# Side-chain replacements in a minibinder against a DUF1652 protein

The target is a DUF1652 domain-containing protein from Pseudomonas.

Target sequence: MTLYVELASAFNTLKGGFEPLRCVISTRDQRAYDVEVFSRSGQSVLNRPIARTELLDAAMLEAFILDSRSRIERDADETPYWTIPS

Starting minibinder sequence: SEKEKEKFLIFNLVRINRMAENLKAEGVPKKVADKVASAMLEFFEKLADGKPPSMSELMEKFRKAAKEEGVSPKEFMKLVKKELKKMKEEAENQ

Co-folded model of the target and the binder:
Amino acid sequence: MTLYVELASAFNTLKGGFEPLRCVISTRDQRAYDVEVFSRSGQSVLNRPIARTELLDAAMLEAFILDSRSRIERDADETPYWTIPS
Amino acid sequence: SEKEKEKFLIFNLVRINRMAENLKAEGVPKKVADKVASAMLEFFEKLADGKPPSMSELMEKFRKAAKEEGVSPKEFMKLVKKELKKMKEEAENQ
């Protein structure tokens, strides 16, 4: 159950990293996860993969979230106030 | 096997995340959606352990979560049943 517990924790960190925006996680092969974030209006503002090994590495996951936030802030019509500051 | 149980739980973790986010997109408060996700995880953990979980107990947890947060149980349960149907169809058509 260790991998399951680690992934559950990582998914929570990932979703929390994009609050208040919705974050949907999907996968085709369980080796990589597609992270999709939606604006308050429901527009897709990020759709980006993360490898499972990166998702499970705290430093890599933090880097993914911060880089993704920057992309959203640069490319979206809205600048979200992230619930969990950087 | 333990490996198969783990794959089952991880697969459903992804689907439960999607269900919870779909509920939020329909206007369900985060607190209610989170309680739904937690109840679903427990349900599938019991299934993986070979302990027959109760669907009626699961539905009652959903109703209680909605009631506690002032959400209309009728409309909420319609959304929940819709999402559960999607999950069942995905499992059957995989």
């Amino acid at each position: 159950m260790t991998l399951y517990v680690e992934l559950a924790s990582a998914f929570n960190t990932l979703k929390g990293g994009f609050e208040p925006l919705r974050c949907v996680i999907s996968t085709r092969d369980q080796r990589a996860y597609d992270v999709e974030v939606f604006s308050r209006s429901g527009q897709s503002v990020l759709n980006r993969p993360i490898a499972r090994t990166e998702l499970l590495d705290a430093a890599m996951l933090e880097a993914f979230i911060l880089d993704s936030r920057s992309r959203i802030e640069r490319d979206a019509d809205e600048t979200p106030y992230w619930t969990i500051p950087s | 096997s333990e490996k198969e149980k783990e794959k089952f739980l991880i697969f459903n973790l992804v689907r439960i995340n999607r269900m919870a986010e779909n509920l939020k997109a329909e206007g369900v408060p985060k607190k209610v959606a989170d309680k739904v996700a937690s109840a679903m995880l427990e349900f599938f953990e019991k299934l993986a352990d070979g302990k027959p979980p109760s669907m009626s107990e699961l539905m009652e947890k959903f109703r209680k979560a909605a009631k506690e947060e002032g959400v209309s149980p009728k409309e909420f349960m319609k959304l929940v049943k819709k999402e559960l149907k999607k999950m069942k169809e995905e499992a059957e058509n995989q």

All structures and binding effects described here are computed predictions, not measurements.

## N to F at position 17 and E to S at position 21

In helix 1 of the starting binder, the first baseline, N17 rests on target I25 and hydrogen-bonds to its backbone, while E21 lies against target C23 and V24. In simulations of the complex, the double variant is predicted to bind far less favorably than the baseline.

No reliable pose emerges. Trading a hydrogen-bonding amide for a bulky ring could be responsible, as could shortening residue 21. Neither replacement is kept.

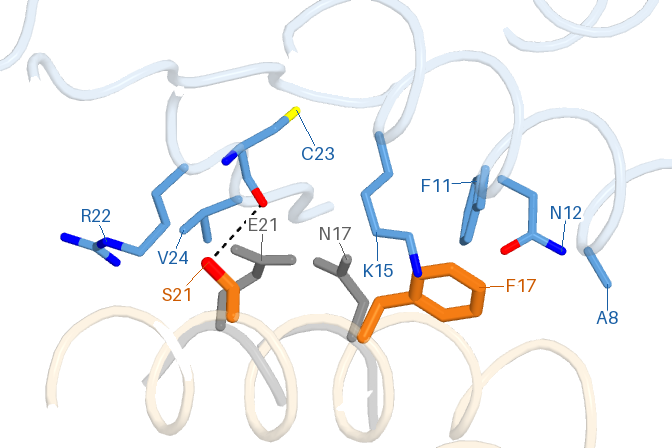
N to F at position 17 and E to S at position 21, with old side chains gray, new ones orange, and target residues including F11, K15, C23 and V24 blue. The close-ups each come from a single predicted structure, whose polar contacts are dashed; the description keeps to bonds found in a majority of the models.

## A to G at position 25

Binder A25, in helix 1, sits against target R22. On removal of its methyl group, predicted binding goes up.

Glycine only grazes R22, while binder E21 gains contact and a salt bridge with target K15. The smaller residue may let the helix settle so that these charges pair. This variant becomes the baseline.

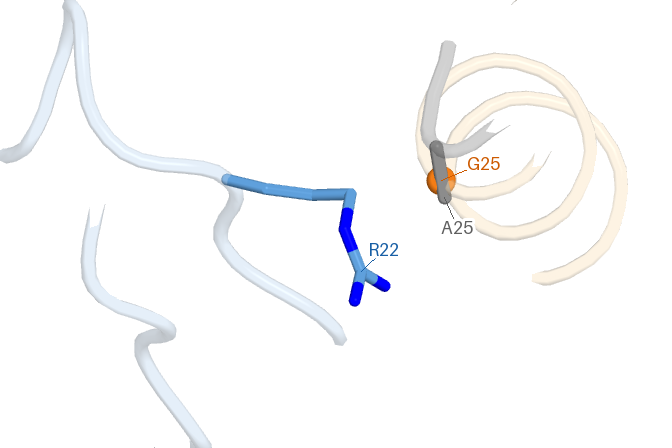
A to G at position 25, beside target R22.

## L to Y at position 13

Binder L13, in helix 1, nestles among target Y4, L7, A8 and F11. The computed call for tyrosine here is that binding is sharply down.

The ring hydrogen-bonds to target N12 but loses L7. Binder V14 also leaves target T27, binder E21 no longer rests on target K15, and binder K30 loses its salt bridge to target E19. A large, polar-tipped ring probably fits this nonpolar patch poorly and displaces the helix. Leucine stays.

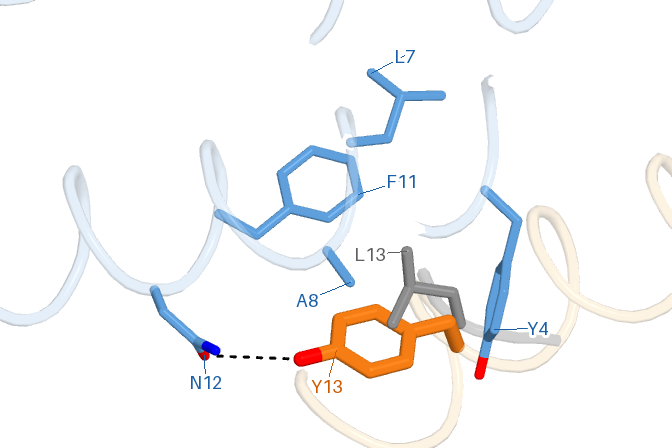
L to Y at position 13, among target Y4, L7, A8, F11 and N12.

## A to L at position 37

Binder A37, in helix 2, makes no lasting contact with the target. For binding, its replacement with leucine is predicted to be beneficial.

The longer side chain just reaches target K15, and binder E45 regains contact with target Y4. Leucine may fill space at the edge of the interface and help seat helix 2, though the direct contact is slight. The replacement joins G25 in the baseline.

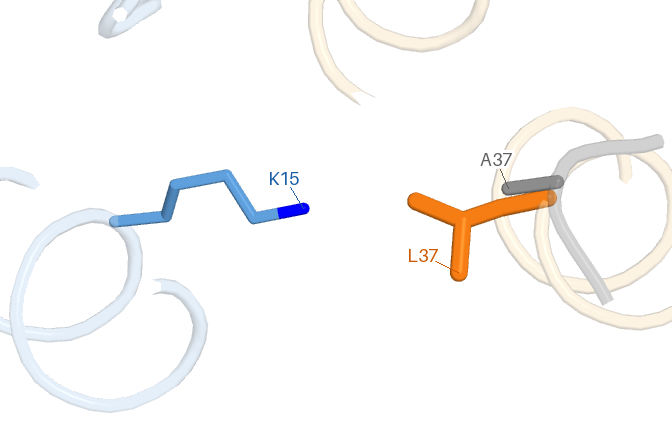
A to L at position 37, near target K15.

## M to F at position 19 and D to E at position 49

Neither binder M19, in helix 1, nor D49, in helix 2, steadily touches the target. From simulations, the variant is expected to bind about as favorably as the baseline.

The new side chains also stay off the interface. Binder V14 gains target Y33 while binder E21 stops leaning on target R22, shifts with no evident net effect. The baseline is unchanged.

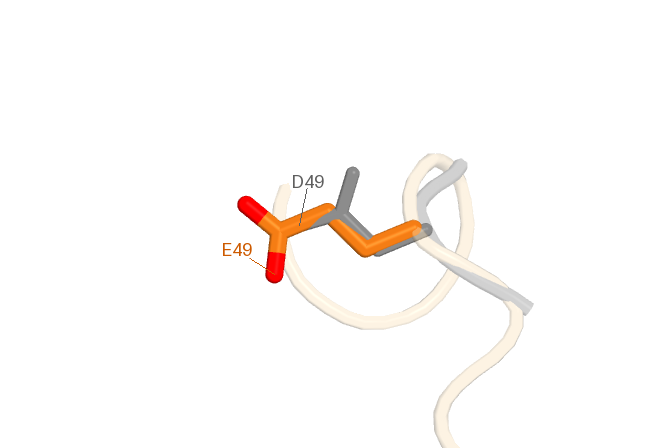
D to E at position 49, with no target residue close enough to draw.

## E to F at position 6 and L to V at position 41

Binder E6, in helix 1, touches target L3 and hydrogen-bonds to the backbone of L3 and Y4. Binder L41, in helix 2, brushes target Y4. With both replaced, modelled binding goes down steeply.

F6 still touches L3 but cannot form those hydrogen bonds. V41 rests on Y4, while binder E45 loses its hydrogen bond to that residue. Binder I10 leaves target L3, and binder K7 and F11 gain target Q30. The lost polar contacts are a plausible cause, but the two replacements cannot be judged separately. Both are dropped.

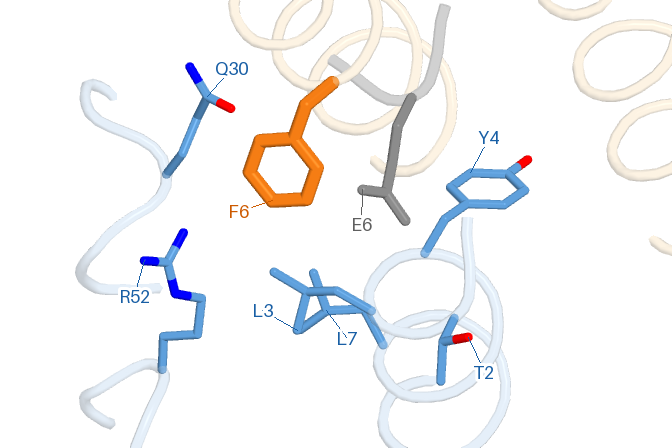
E to F at position 6, with target residues including T2, L3, Y4 and Q30.

## L to H at position 79

Binder L79 lies in helix 4, without a persistent target contact. The prediction for histidine here is that binding is essentially flat.

Histidine makes no steady contact either, which probably explains the tolerance for a more polar residue. The baseline keeps leucine.

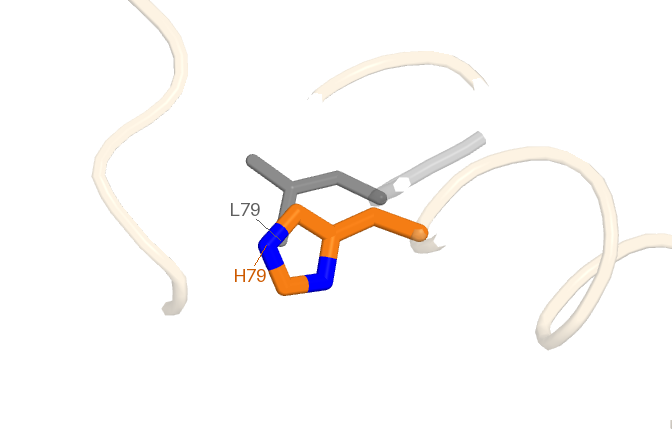
L to H at position 79, with no target residue near enough to show.

## L to Y at position 13, with L37 present

In the baseline that now carries L37, binder L13 still contacts target Y4, L7, A8 and F11 from helix 1. For binding, tyrosine is predicted to be strongly detrimental.

Target L7 is lost again, this time without a hydrogen bond to N12. Binder E6 gains target M1, but binder K30 parts from target E19 and binder E21 no longer rests on target R22. The same result in two backgrounds points to a poor fit of tyrosine itself, and it is not kept.

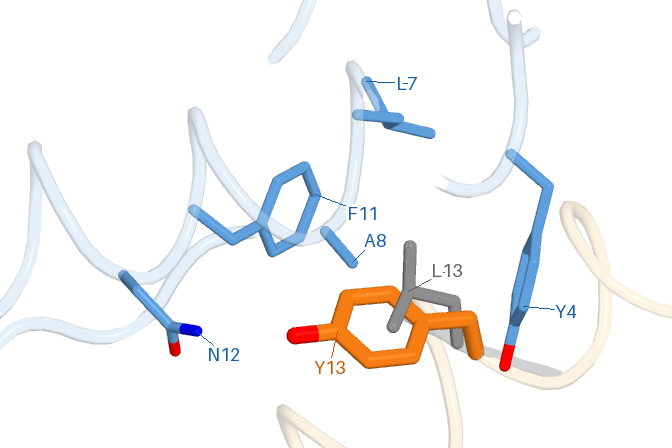
L to Y at position 13, with target Y4, L7, A8, F11 and N12.

## R to Q at position 15 and K to A at position 31

Binder R15, in helix 1, and K31, in helix 2, are positively charged residues without stable target contacts. The double variant is predicted to bind more favorably than the baseline.

Neither new residue engages the target, although binder K24 takes over from E21 in lying against target R22. The contacts do not clearly explain the gain, which might reflect reduced positive charge or a small shift of the helices. Both replacements enter the baseline, their separate contributions unknown.

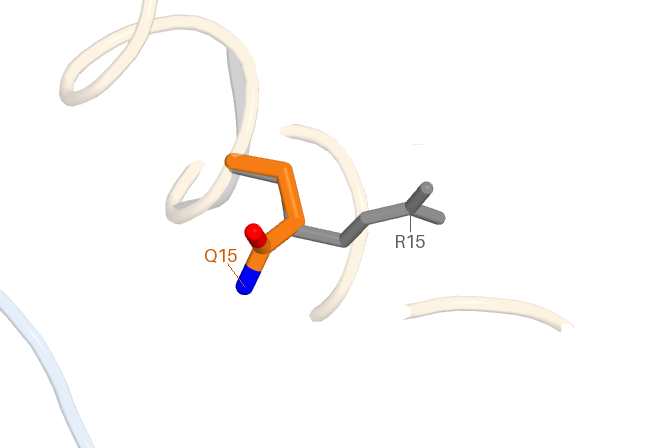
R to Q at position 15, with no target residue within drawing range.

## L to F at position 9

Binder L9, in helix 1, leans on target Y4. With phenylalanine in its place, predicted binding goes down.

The ring still meets Y4, and binder R18 gains target S26. However, binder E6 loses its hydrogen bonds to the target backbone, and binder N17 leaves target F11. The extra bulk may nudge the whole helix out of its preferred position. Leucine is retained.

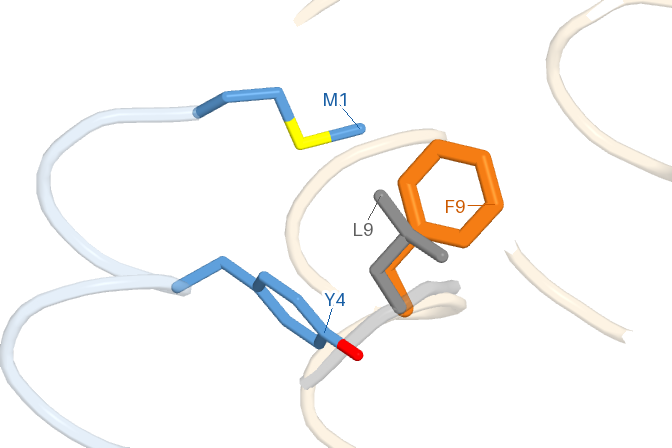
L to F at position 9, beside target M1 and Y4.

## E to P at position 45

Binder E45, in helix 2, both touches and hydrogen-bonds to target Y4. The computed call for proline is that binding is about flat.

Proline often distorts helices, yet here it keeps contact with Y4. The backbone of binder L41 now hydrogen-bonds to that tyrosine, and binder E21 forms a salt bridge with target K15. These gains may offset the hydrogen bonds lost at binder positions 45 and 6. The variant is not carried forward.

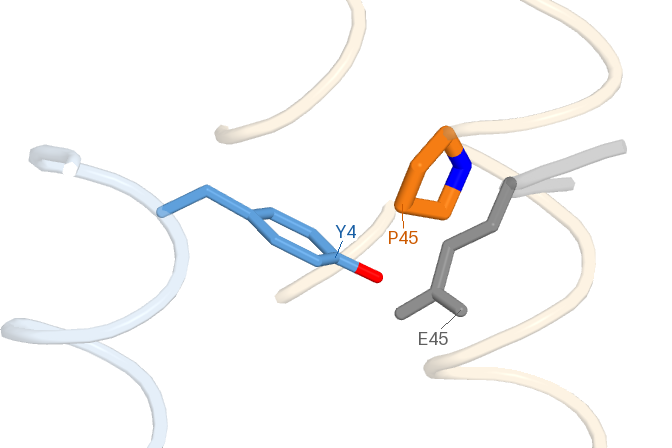
E to P at position 45, next to target Y4.

## N to V at position 17

In the current baseline, binder N17 in helix 1 lies on target F11 and hydrogen-bonds to target K15. For modelled binding, valine here is highly detrimental.

Valine only skims both residues, and binder K24 loses target R22. Its branched, nonpolar side chain cannot accept a hydrogen bond from lysine, suggesting that this site depends on the shape and polarity of the amide. Asparagine stays.

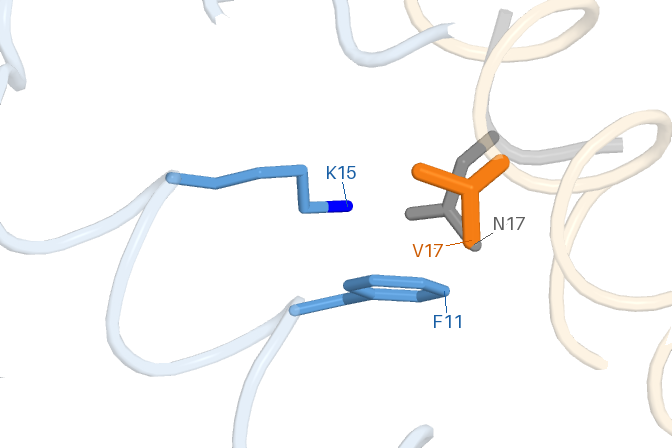
N to V at position 17, with target F11 and K15.

## R to I at position 18 and E to W at position 21

In helix 1, binder R18 lightly touches target V24, I25 and S26. Binder E21 contacts target K15 and C23, and its backbone hydrogen-bonds to target R22. In simulations, the double variant is predicted to bind much less favorably than the baseline.

Its placement is too uncertain to assign contacts. Two bulky hydrophobic residues may be ill suited to the edge of the target's strand, but neither can be singled out. The baseline stands.

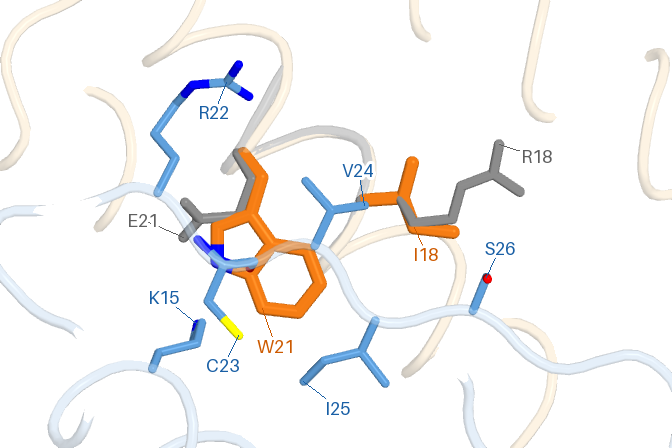
R to I at position 18 and E to W at position 21, laid onto the earlier design's pose beside target K15 and R22 through S26.

## S to D at position 38

Binder S38, in helix 2, has no sustained contact with the target. With aspartate here, predicted binding stays roughly where it was.

The added charge finds no target partner, which likely accounts for its small effect, although binder E21 slips away from target K15. Serine remains in the baseline.

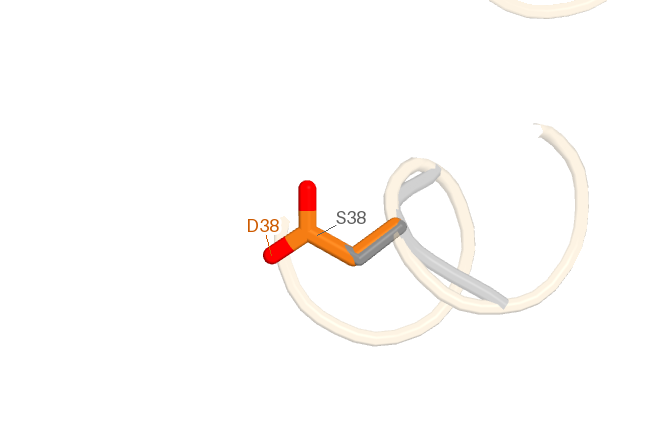
S to D at position 38, with no target residue close enough to appear.

## E to R at position 6 and L to F at position 13

In helix 1, binder E6 hydrogen-bonds to the backbone of target L3 and Y4, and binder L13 sits among target Y4, L7, A8 and F11. The prediction for this pair of replacements is that binding is far down.

F13 keeps all of leucine's partners, whereas R6 touches L3 without the hydrogen bonds. Binder I10 loses target Y4, binder K24 loses target R22, and the salt bridge to target E19 breaks, despite new interactions with target Y33 and K15. Arginine probably suits the start of the target helix poorly, but crowding by phenylalanine may also contribute. Neither is adopted.

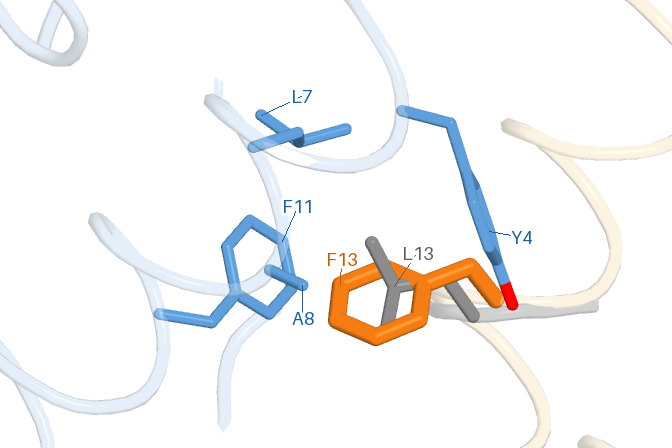
L to F at position 13, among target Y4, L7, A8 and F11.

## F to N at position 11

The binder's own F11, in helix 1, makes glancing contact with target Q30. For binding, asparagine here is computed to be detrimental.

It grazes Q30 just as lightly. Binder V14 gains target Y33, and binder E21 replaces K24 against target R22. These contacts offer no clear explanation, though asparagine's weaker preference for helices may matter. Phenylalanine is kept.

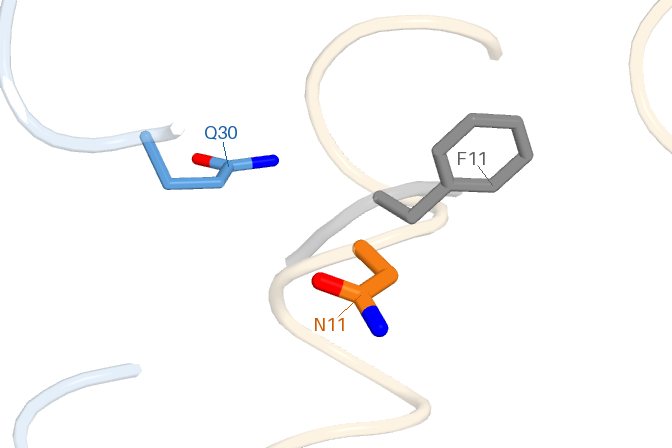
F to N at position 11, near target Q30.

## K to Y at position 30

Binder K30, in helix 2, lies against target E19 and forms a salt bridge with it. From simulations, the tyrosine variant is expected to bind about as favorably as the baseline.

Tyrosine instead hydrogen-bonds to the backbone of target P20, and binder E21 loses contact with target K15. One polar interaction with this target loop appears to substitute for another. The baseline retains lysine.

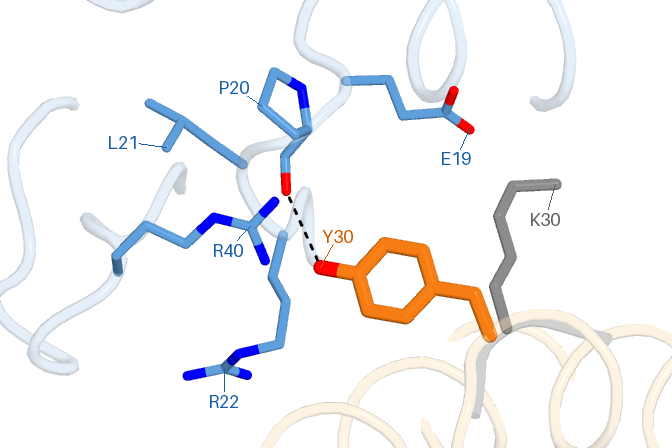
K to Y at position 30, with target residues including E19, P20 and R22.

## The overall best design

The best design carries R to Q at position 15, A to G at position 25, K to A at position 31 and A to L at position 37. It is predicted to bind far better than the starting design, and its interface is modelled with confidence.

Final sequence: SEKEKEKFLIFNLVQINRMAENLKGEGVPKAVADKVLSAMLEFFEKLADGKPPSMSELMEKFRKAAKEEGVSPKEFMKLVKKELKKMKEEAENQ

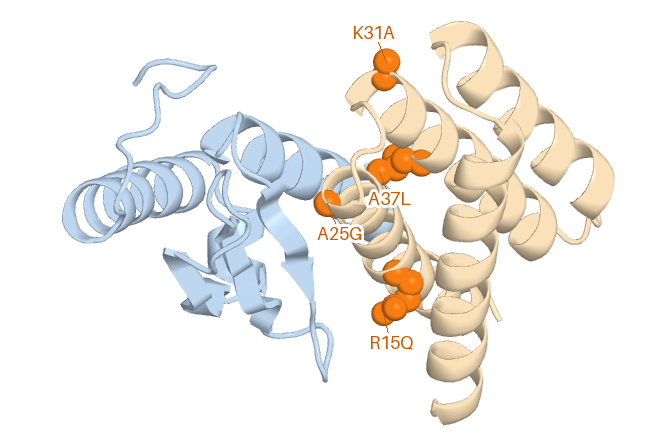
The whole final complex, with the target pale blue, the binder pale orange, and side chains that differ from the start as orange spheres.

## What this target wants from a binder

The predictions favor a binder whose helix 1 lays aliphatic side chains, L9, I10, L13 and V14, across target L3, Y4, L7, A8 and F11. Polar residues flank this patch. Binder E6 offers a carboxylate to the backbone at the start of the target helix, and N17 offers a compact amide to target K15. Binder E21 and K24 extend the interface to the target strand at R22 and C23.

From helix 2, binder K30 pairs with target E19 and binder E45 with target Y4, but both positions tolerate a replacement when other polar contacts form. The predicted gains come from outside the central contacts: glycine at 25, leucine at 37, and glutamine at 15 together with alanine at 31.

The predictions disfavor phenylalanine at binder position 9, asparagine at 11 and, especially, tyrosine at 13 or valine at 17. Replacing binder E6 or E21 also looks risky, although that evidence comes only from double variants.